Side-chain changes in a minibinder against a DUF2635 domain-containing protein

The binder covers a helix and neighboring loops on a DUF2635 domain-containing protein from Enterobacterales. The helix presents hydrophobic side chains beside a cluster of arginines, and a nearby loop offers nonpolar surface and exposed backbone. All structures and effects on binding described here are computed, and none has been tested by experiment.

Target sequence: MFVKPKDGLSVRDPVKGSPLPAEGAEVPNTIFWRRRLSDGDVSITEKPVTPLVATVKSTTEKNEGGTE

Starting binder, 94 residues: SNGPSISKKELERFLRKMRAFLEKEKDKFVKDPDYFREAKQNPEEYLVEIGAETGFEPGIVAKMSKEQKKFLIKEMNKIFKRFAKELPDVLGNQ

Co-folded model of the target and the binder:
């Protein structure tokens, strides 16, 4: 599953010892990571992918949130 | 056999911290029986959680020998059985 830390929180991988990147990383579905989800220390997010087709729009009432 | 292992002192420290941690977790197990079941069904994963919550270095469980992990899991299961006996209506069905 792909997760990112809550803003301003440092979450360290209990096996690798490295901090979880702010943009997120793929992690195993283990008790440790499920507990961090349940406690709100991390959240499930979308893994960045190379778009083959990048033409999905809903409505025009939204502001453009950061372009990057 | 001759794989990596941690020192006997570190193993005893982990066991002591695990026992104390699990006593604190008893209230969480009562409030969340699925969490209790998950810990029982995935004891090696739960050792990783225990190590992280009790301040051991990352990868401590991976450094343990198979015998050391088996010993700790056996001790953990003894504690889980005790919880189920002390609180049979709440934890005895998990």
């Amino acid at each position: 599953m792909f997760v990112k830390p809550k803003d301003g929180l440092s979450v360290r991988d209990p096996v690798k010892g490295s901090p979880l990147p702010a943009e997120g990383a793929e992690v195993p579905n283990t008790i440790f990571w499920r507990r961090r989800l349940s406690d709100g220390d991390v959240s499930i997010t979308e893994k960045p992918v190379t778009p083959l087709v990048a033409t999905v729009k809903s409505t025009t009432e939204k502001n453009e949130g950061g372009t990057e | 056999s001759n794989g990596p292992s941690i020192s006997k002192k570190e193993l005893e420290r982990f066991l002591r911290k695990m026992r104390a941690f699990l006593e604190k977790e008893k209230d969480k197990f009562v409030k969340d029986p699925d969490y209790f079941r998950e810990a029982k069904q995935n004891p090696e994963e739960y050792l990783v959680e225990i190590g992280a919550e009790t301040g051991f270095e990352p990868g401590i469980v991976a450094k343990m020998s198979k015998e050391q992990k088996k010993f700790l899991i056996k001790e953990m299961n003894k504690i889980f059985k005790r919880f189920a006996k002390e609180l049979p209506d709440v934890l005895g069905n998990q």

On the target, the helix carries Ile31, Phe32, Arg34, Arg35, Arg36 and Asp39, with Thr30 just before it, and the loop segment runs from Asp13 to Gly17. The binder meets this surface with three helices and the loop after helix 3. Each mutant is made from the running best and compared with it, beginning with the starting binder.

The P4M mutant is predicted to bind more tightly and becomes the running best. Position 4 lies in a loop near the binder's N terminus, where neither proline nor methionine keeps up any contact with the target, so the interface does not explain the gain.

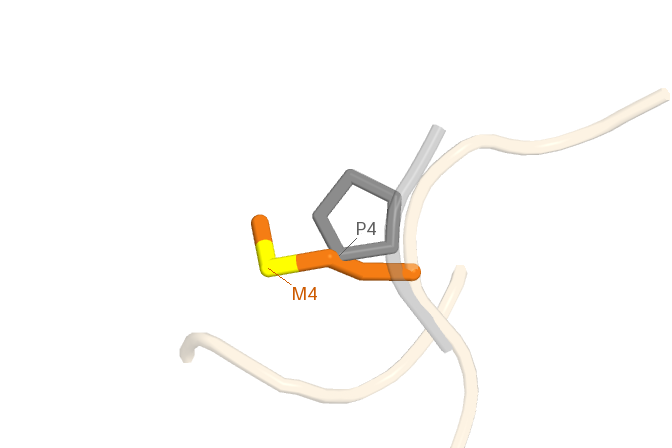
P4M, with the old side chain gray and the new one orange; target residues, blue in close-ups, are too distant to appear here. Only one of the repeated predictions is pictured each time, with dashes for its possible hydrogen bonds; the description keeps to bonds found in a majority of the models.

K28R, in helix 1, is also predicted to bind more tightly and is carried forward. Like the lysine, the arginine lies against target Arg35, despite their shared charge, and forms a salt bridge with target Asp39. Its flat guanidinium group may be better suited to stacking on another arginine while pairing with a carboxylate.

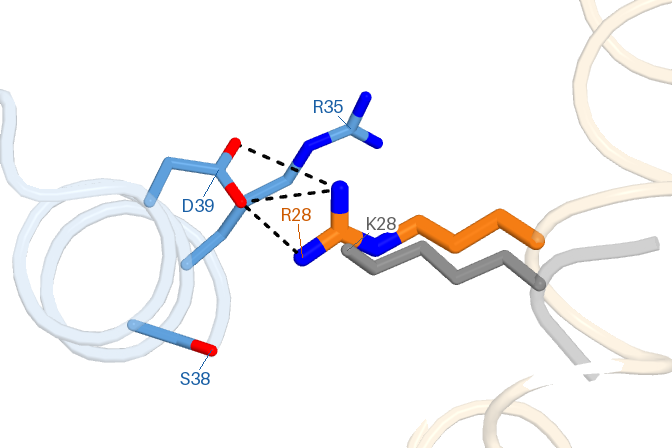
K28R beside target Arg35, Ser38 and Asp39.

The mutant combining R28Q, V48M, P58M and G59Y is predicted to bind far more weakly, and has no reliable placement on the target. In the running best, Arg28 pairs with target Asp39, Val48 and Pro58 rest on target Pro14 and Gly17 respectively, and Gly59 makes a backbone hydrogen bond to Pro14. Lost charge or crowding of the target loop could be responsible, but the changes cannot be separated.

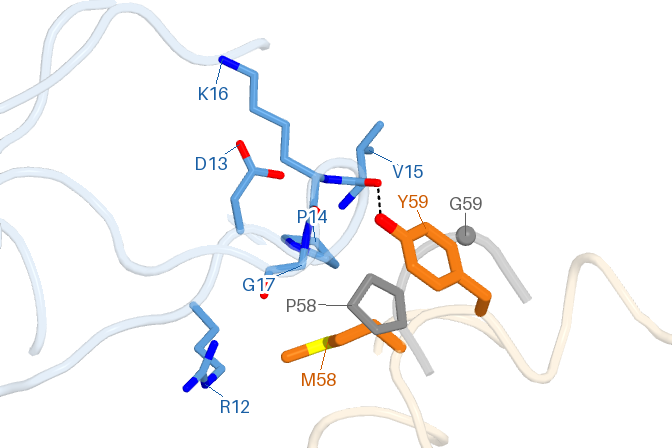
P58M and G59Y along target residues Arg12 to Gly17.

With A52I, the binder is predicted to bind far more weakly. Ala52 in helix 3 sits against target Phe32, whereas the isoleucine mutant yields no dependable complex. A larger, β-branched side chain probably keeps the helix from approaching the aromatic ring so closely.

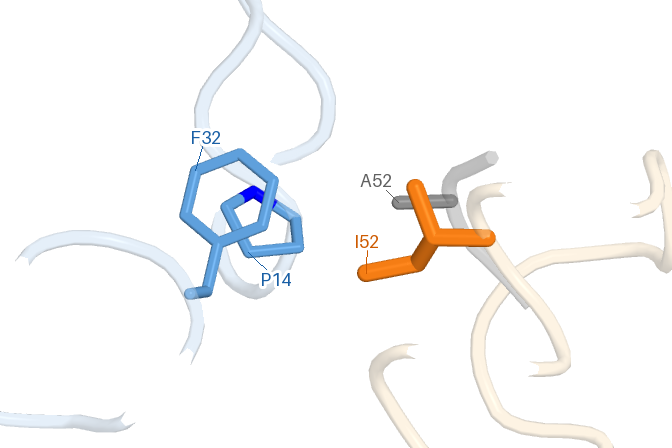
A52I near target Pro14 and Phe32.

Together, E25Q, R28K, A39G and E53D give a mutant predicted to bind much more weakly, with its bound arrangement uncertain. The changes neutralize a partner of target Arg35, restore the earlier lysine, remove a methyl group that grazes target Ile31, and shorten a partner of target Arg36. Glycine may also loosen helix 2, though the share of each change is unknown.

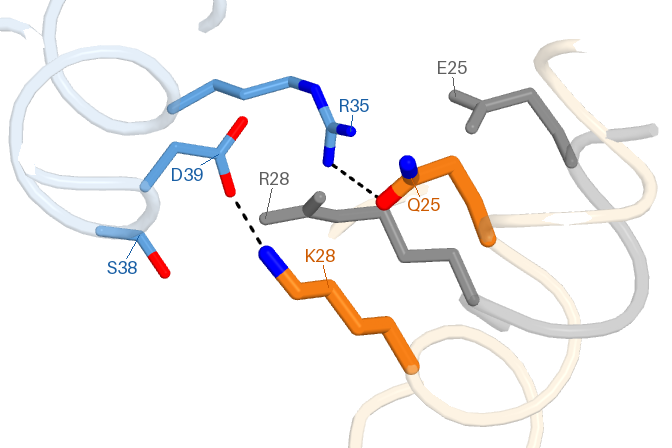
R28K and E25Q with target Arg35, Ser38 and Asp39.

N42S is predicted to bind about as tightly as the running best and is not kept. Asparagine and serine both just brush target Ile31 from the loop between binder helices 2 and 3, which suggests that a small polar group contributes little here.

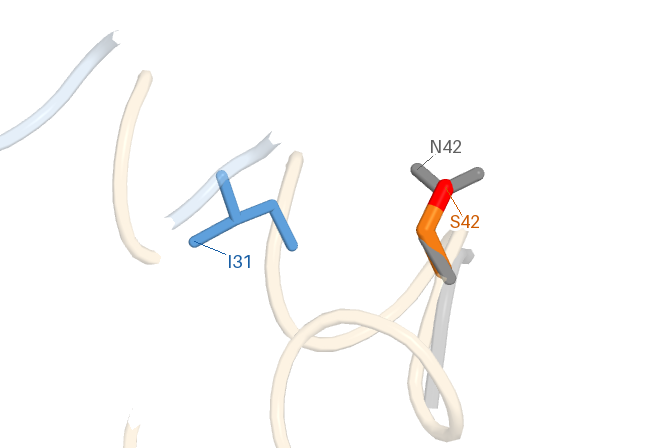
N42S next to target Ile31.

The double mutant E45D and Y46V is predicted to bind far more weakly, and its contacts cannot be assigned. Both positions lie in helix 3. Glu45 normally lies over target Thr30 and Ile31, hydrogen-bonds to the Ile31 backbone and pairs with target Arg34, while Tyr46 helps cover Ile31. Shorter side chains may fail to reach this end of the target helix.

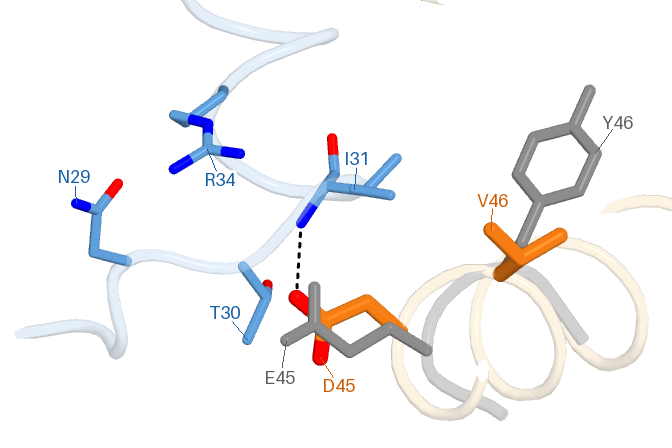
E45D and Y46V with target Asn29, Thr30, Ile31 and Arg34.

A mutant carrying E38D, A39Y, E49Y and P58Q is likewise predicted to bind far more weakly, with no trustworthy docked structure. Beforehand, binder Glu38 pairs with target Arg34 and binder Glu49 with target Arg35 and Arg36, while Ala39 skims target Ile31 and Pro58 meets target Gly17. The set disturbs charge pairing and adds bulk at once, and either could matter.

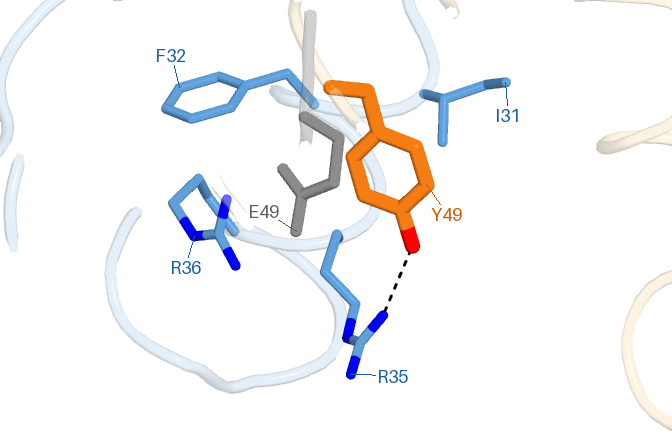
E49Y, one change of this set, with target Ile31, Phe32, Arg35 and Arg36.

E49Y alone is predicted to bind far more weakly too. From helix 3, the tyrosine contacts target Ile31, Phe32 and Arg35 and hydrogen-bonds to Arg35, replacing the glutamate's salt bridges. Elsewhere, binder Glu25 and Tyr35 lose their polar links to target Arg35, and binder Arg28 loses its bridge to target Asp39. The bulky ring appears to gain its own contacts at the expense of the surrounding network.

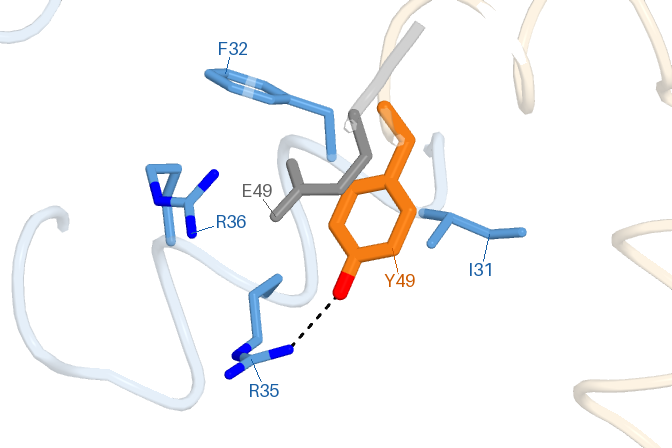
E49Y as a single change, among target Ile31, Phe32, Arg35 and Arg36.

The E25G mutant is predicted to bind much more weakly. Glu25 reaches from helix 1 to form a salt bridge with target Arg35, while glycine makes no lasting contact. The hydrogen bond from binder Tyr35 and a salt bridge from binder Glu49 to that arginine also disappear, and a new bridge from binder Asp32 evidently does not compensate. Glu25 may hold the arginine in place for its other partners, and glycine may also destabilize the helix.

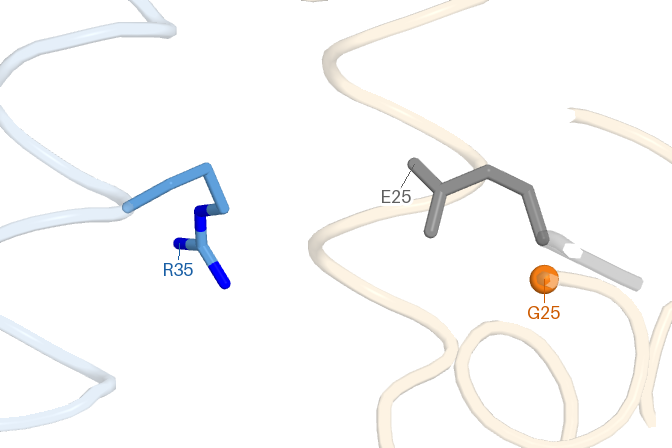
E25G opposite target Arg35.

With E38W, in helix 2, the binder is predicted to bind far more weakly. Glu38 forms a salt bridge with target Arg34, which a large, neutral indole cannot reproduce. No credible complex emerges, so the cost of losing the charge cannot be told from that of adding bulk.

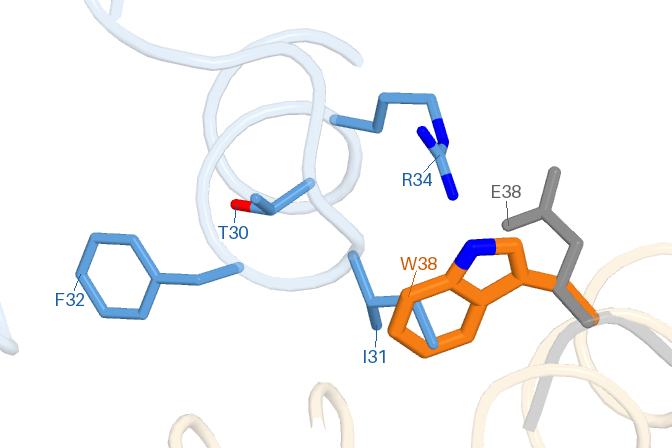
E38W laid onto the earlier design's pose, with target Thr30, Ile31, Phe32 and Arg34.

Combining Y46G and E53K gives a mutant predicted to bind far more weakly, with no well-defined position on the target. The first change strips away a ring that covers target Ile31, and the second puts a positive charge where glutamate pairs with target Arg36. Both are plausible liabilities, but neither is tested alone.

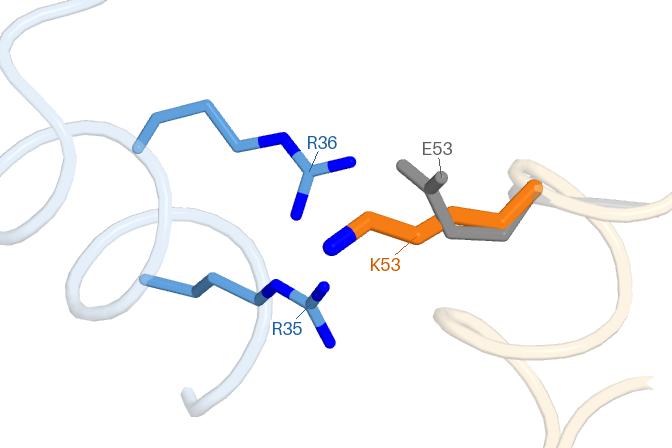
E53K superimposed on the earlier design's pose, with target Arg35 and Arg36.

Y35I is predicted to bind much more weakly, and its binding geometry is unresolved. Binder Tyr35, in helix 2, lies against target Ile31 and Arg35 and hydrogen-bonds to the latter. Isoleucine is shorter, branches near the backbone and has no hydroxyl, so it may fit poorly among these neighbors.

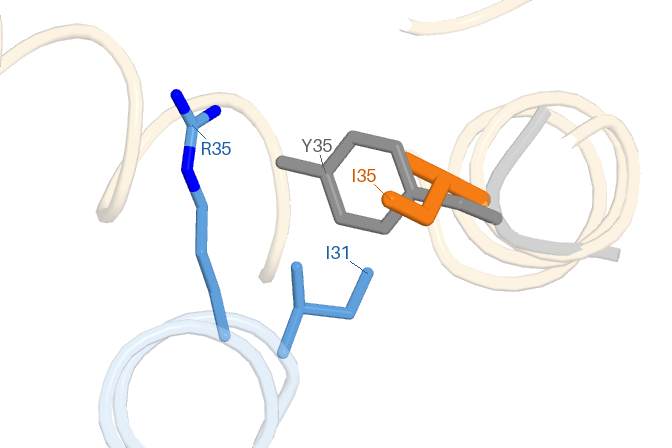
Y35I laid onto the earlier design's pose, with target Ile31 and Arg35.

The mutant with N42F and E53D is predicted to bind more tightly, and both changes enter the running best. Phe42 has only glancing contact with target Ile31, as the asparagine does. Asp53 keeps the salt bridge to target Arg36 and also engages Arg35. That added pairing is a possible reason for the gain, although a contribution from Phe42 cannot be excluded.

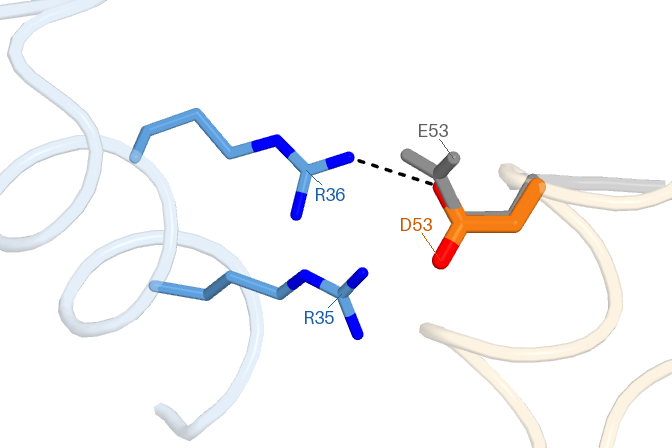
E53D beside target Arg35 and Arg36.

On this background, E49V is predicted to bind more weakly. Glu49 lies against target Phe32 and Arg35 and forms salt bridges with Arg35 and Arg36. Valine touches target Ile31 and Phe32 but neither arginine, and its small nonpolar surface seems insufficient to repay the loss.

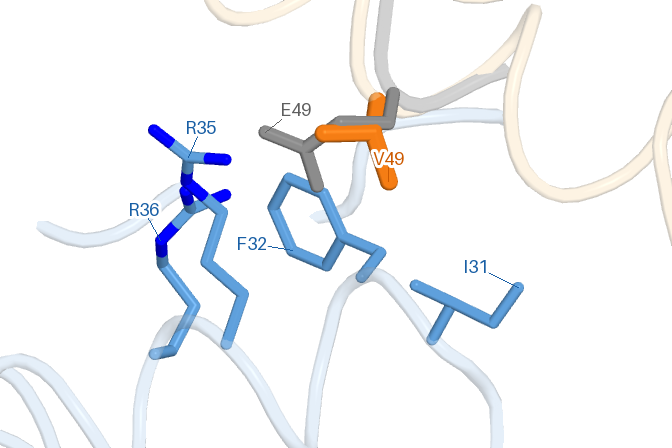
E49V with target Ile31, Phe32, Arg35 and Arg36.

The combination of R28E, F42A, E45L and E49D is predicted to bind far more weakly and gives no reliable bound structure. It reverses the charge facing target Asp39, trims a side chain at the edge of target Ile31, removes the carboxylate that bonds to the Ile31 backbone, and shortens a partner of target Arg35 and Arg36. Any of these might contribute.

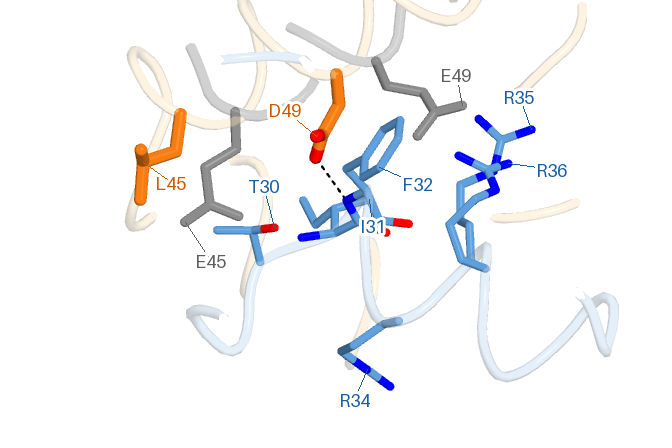
E49D and E45L with target Thr30, Ile31, Phe32 and Arg34 to Arg36.

With Y35M, E49L, D53E and A62Q, the binder is predicted to bind more tightly and becomes the running best. Leu49 gives up the glutamate's salt bridges but contacts target Ile31, Phe32 and Arg35, perhaps because it has more reach than valine without the bulk of tyrosine. In the binder loop, Gln62 rests on target Val15, where alanine has no lasting contact, and Gly59 gains a backbone hydrogen bond to Val15. Meanwhile, Met35 loses the tyrosine's hydrogen bond and only grazes target Arg35, and Glu53 pairs with target Arg36 alone, close to the like charge of target Asp39. Better nonpolar coverage and loop contact may outweigh these losses, but no single change can be credited.

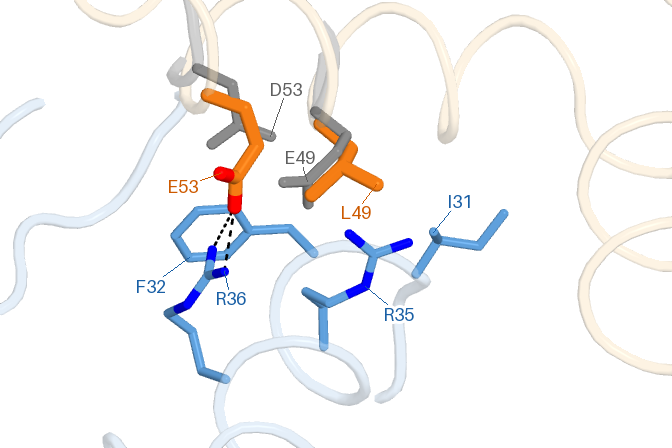
E49L and D53E with target Ile31, Phe32, Arg35 and Arg36.

The mutant bearing R28E, M35F, E38Y and A52M is predicted to bind far more weakly. Glu28 loses the arginine's hold on target Arg35 and Asp39, Phe35 lies against target Ile31 and Arg35, and Tyr38 trades the salt bridge to target Arg34 for a hydrogen bond and packing. Met52 extends beyond target Phe32 to Arg12 and Pro14, which binder Pro58 now also contacts, while Gly59 and Gln62 lose their links to target Val15. Lost charge pairs and a shifted fit against the loop may together outweigh the new packing.

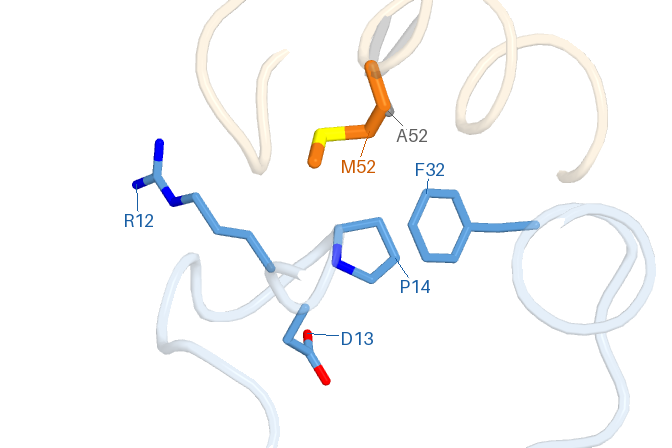
A52M near target Arg12, Asp13, Pro14 and Phe32.

The best design overall carries P4M, K28R, Y35M, N42F, E49L and A62Q, with position 53 back at its original glutamate. It is predicted to bind far more tightly than the starting binder, and its interface is modeled with confidence.

Final sequence: SNGMSISKKELERFLRKMRAFLEKEKDRFVKDPDMFREAKQFPEEYLVLIGAETGFEPGIVQKMSKEQKKFLIKEMNKIFKRFAKELPDVLGNQ

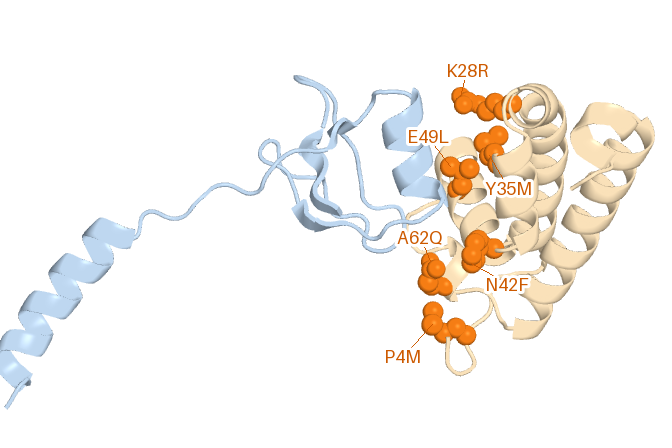
The whole final complex, with the target pale blue, the binder pale orange and side chains that differ from the start as orange spheres.

The predictions favor a binder that covers target Ile31 and Phe32 with closely fitted side chains and surrounds them with complementary charges. At the center of the best design are Tyr46, Leu49 and a small Ala52, with Glu45 bonding to the backbone at the start of the target helix. Around them, acidic side chains at binder positions 25, 38 and 53 meet target Arg35, Arg34 and Arg36 respectively, with either aspartate or glutamate accommodated at 53. Arginine is preferred to lysine at position 28, facing target Asp39. Binder Val48, Pro58, Gly59 and Gln62 hold the target loop through packing and backbone hydrogen bonds, although their individual contributions are not isolated.

The predictions argue against glycine at 25, tryptophan at 38 and isoleucine at 35 or 52. Shape appears to matter at position 49, where valine and especially tyrosine fare worse than glutamate, while leucine, like methionine at 35, is supported only alongside other changes. Charge reversals at 28 and 53 occur only in combinations predicted to bind far more weakly. Added bulk is disfavored when its new contacts displace the charge pairs around target Arg35 or the fit against the target loop.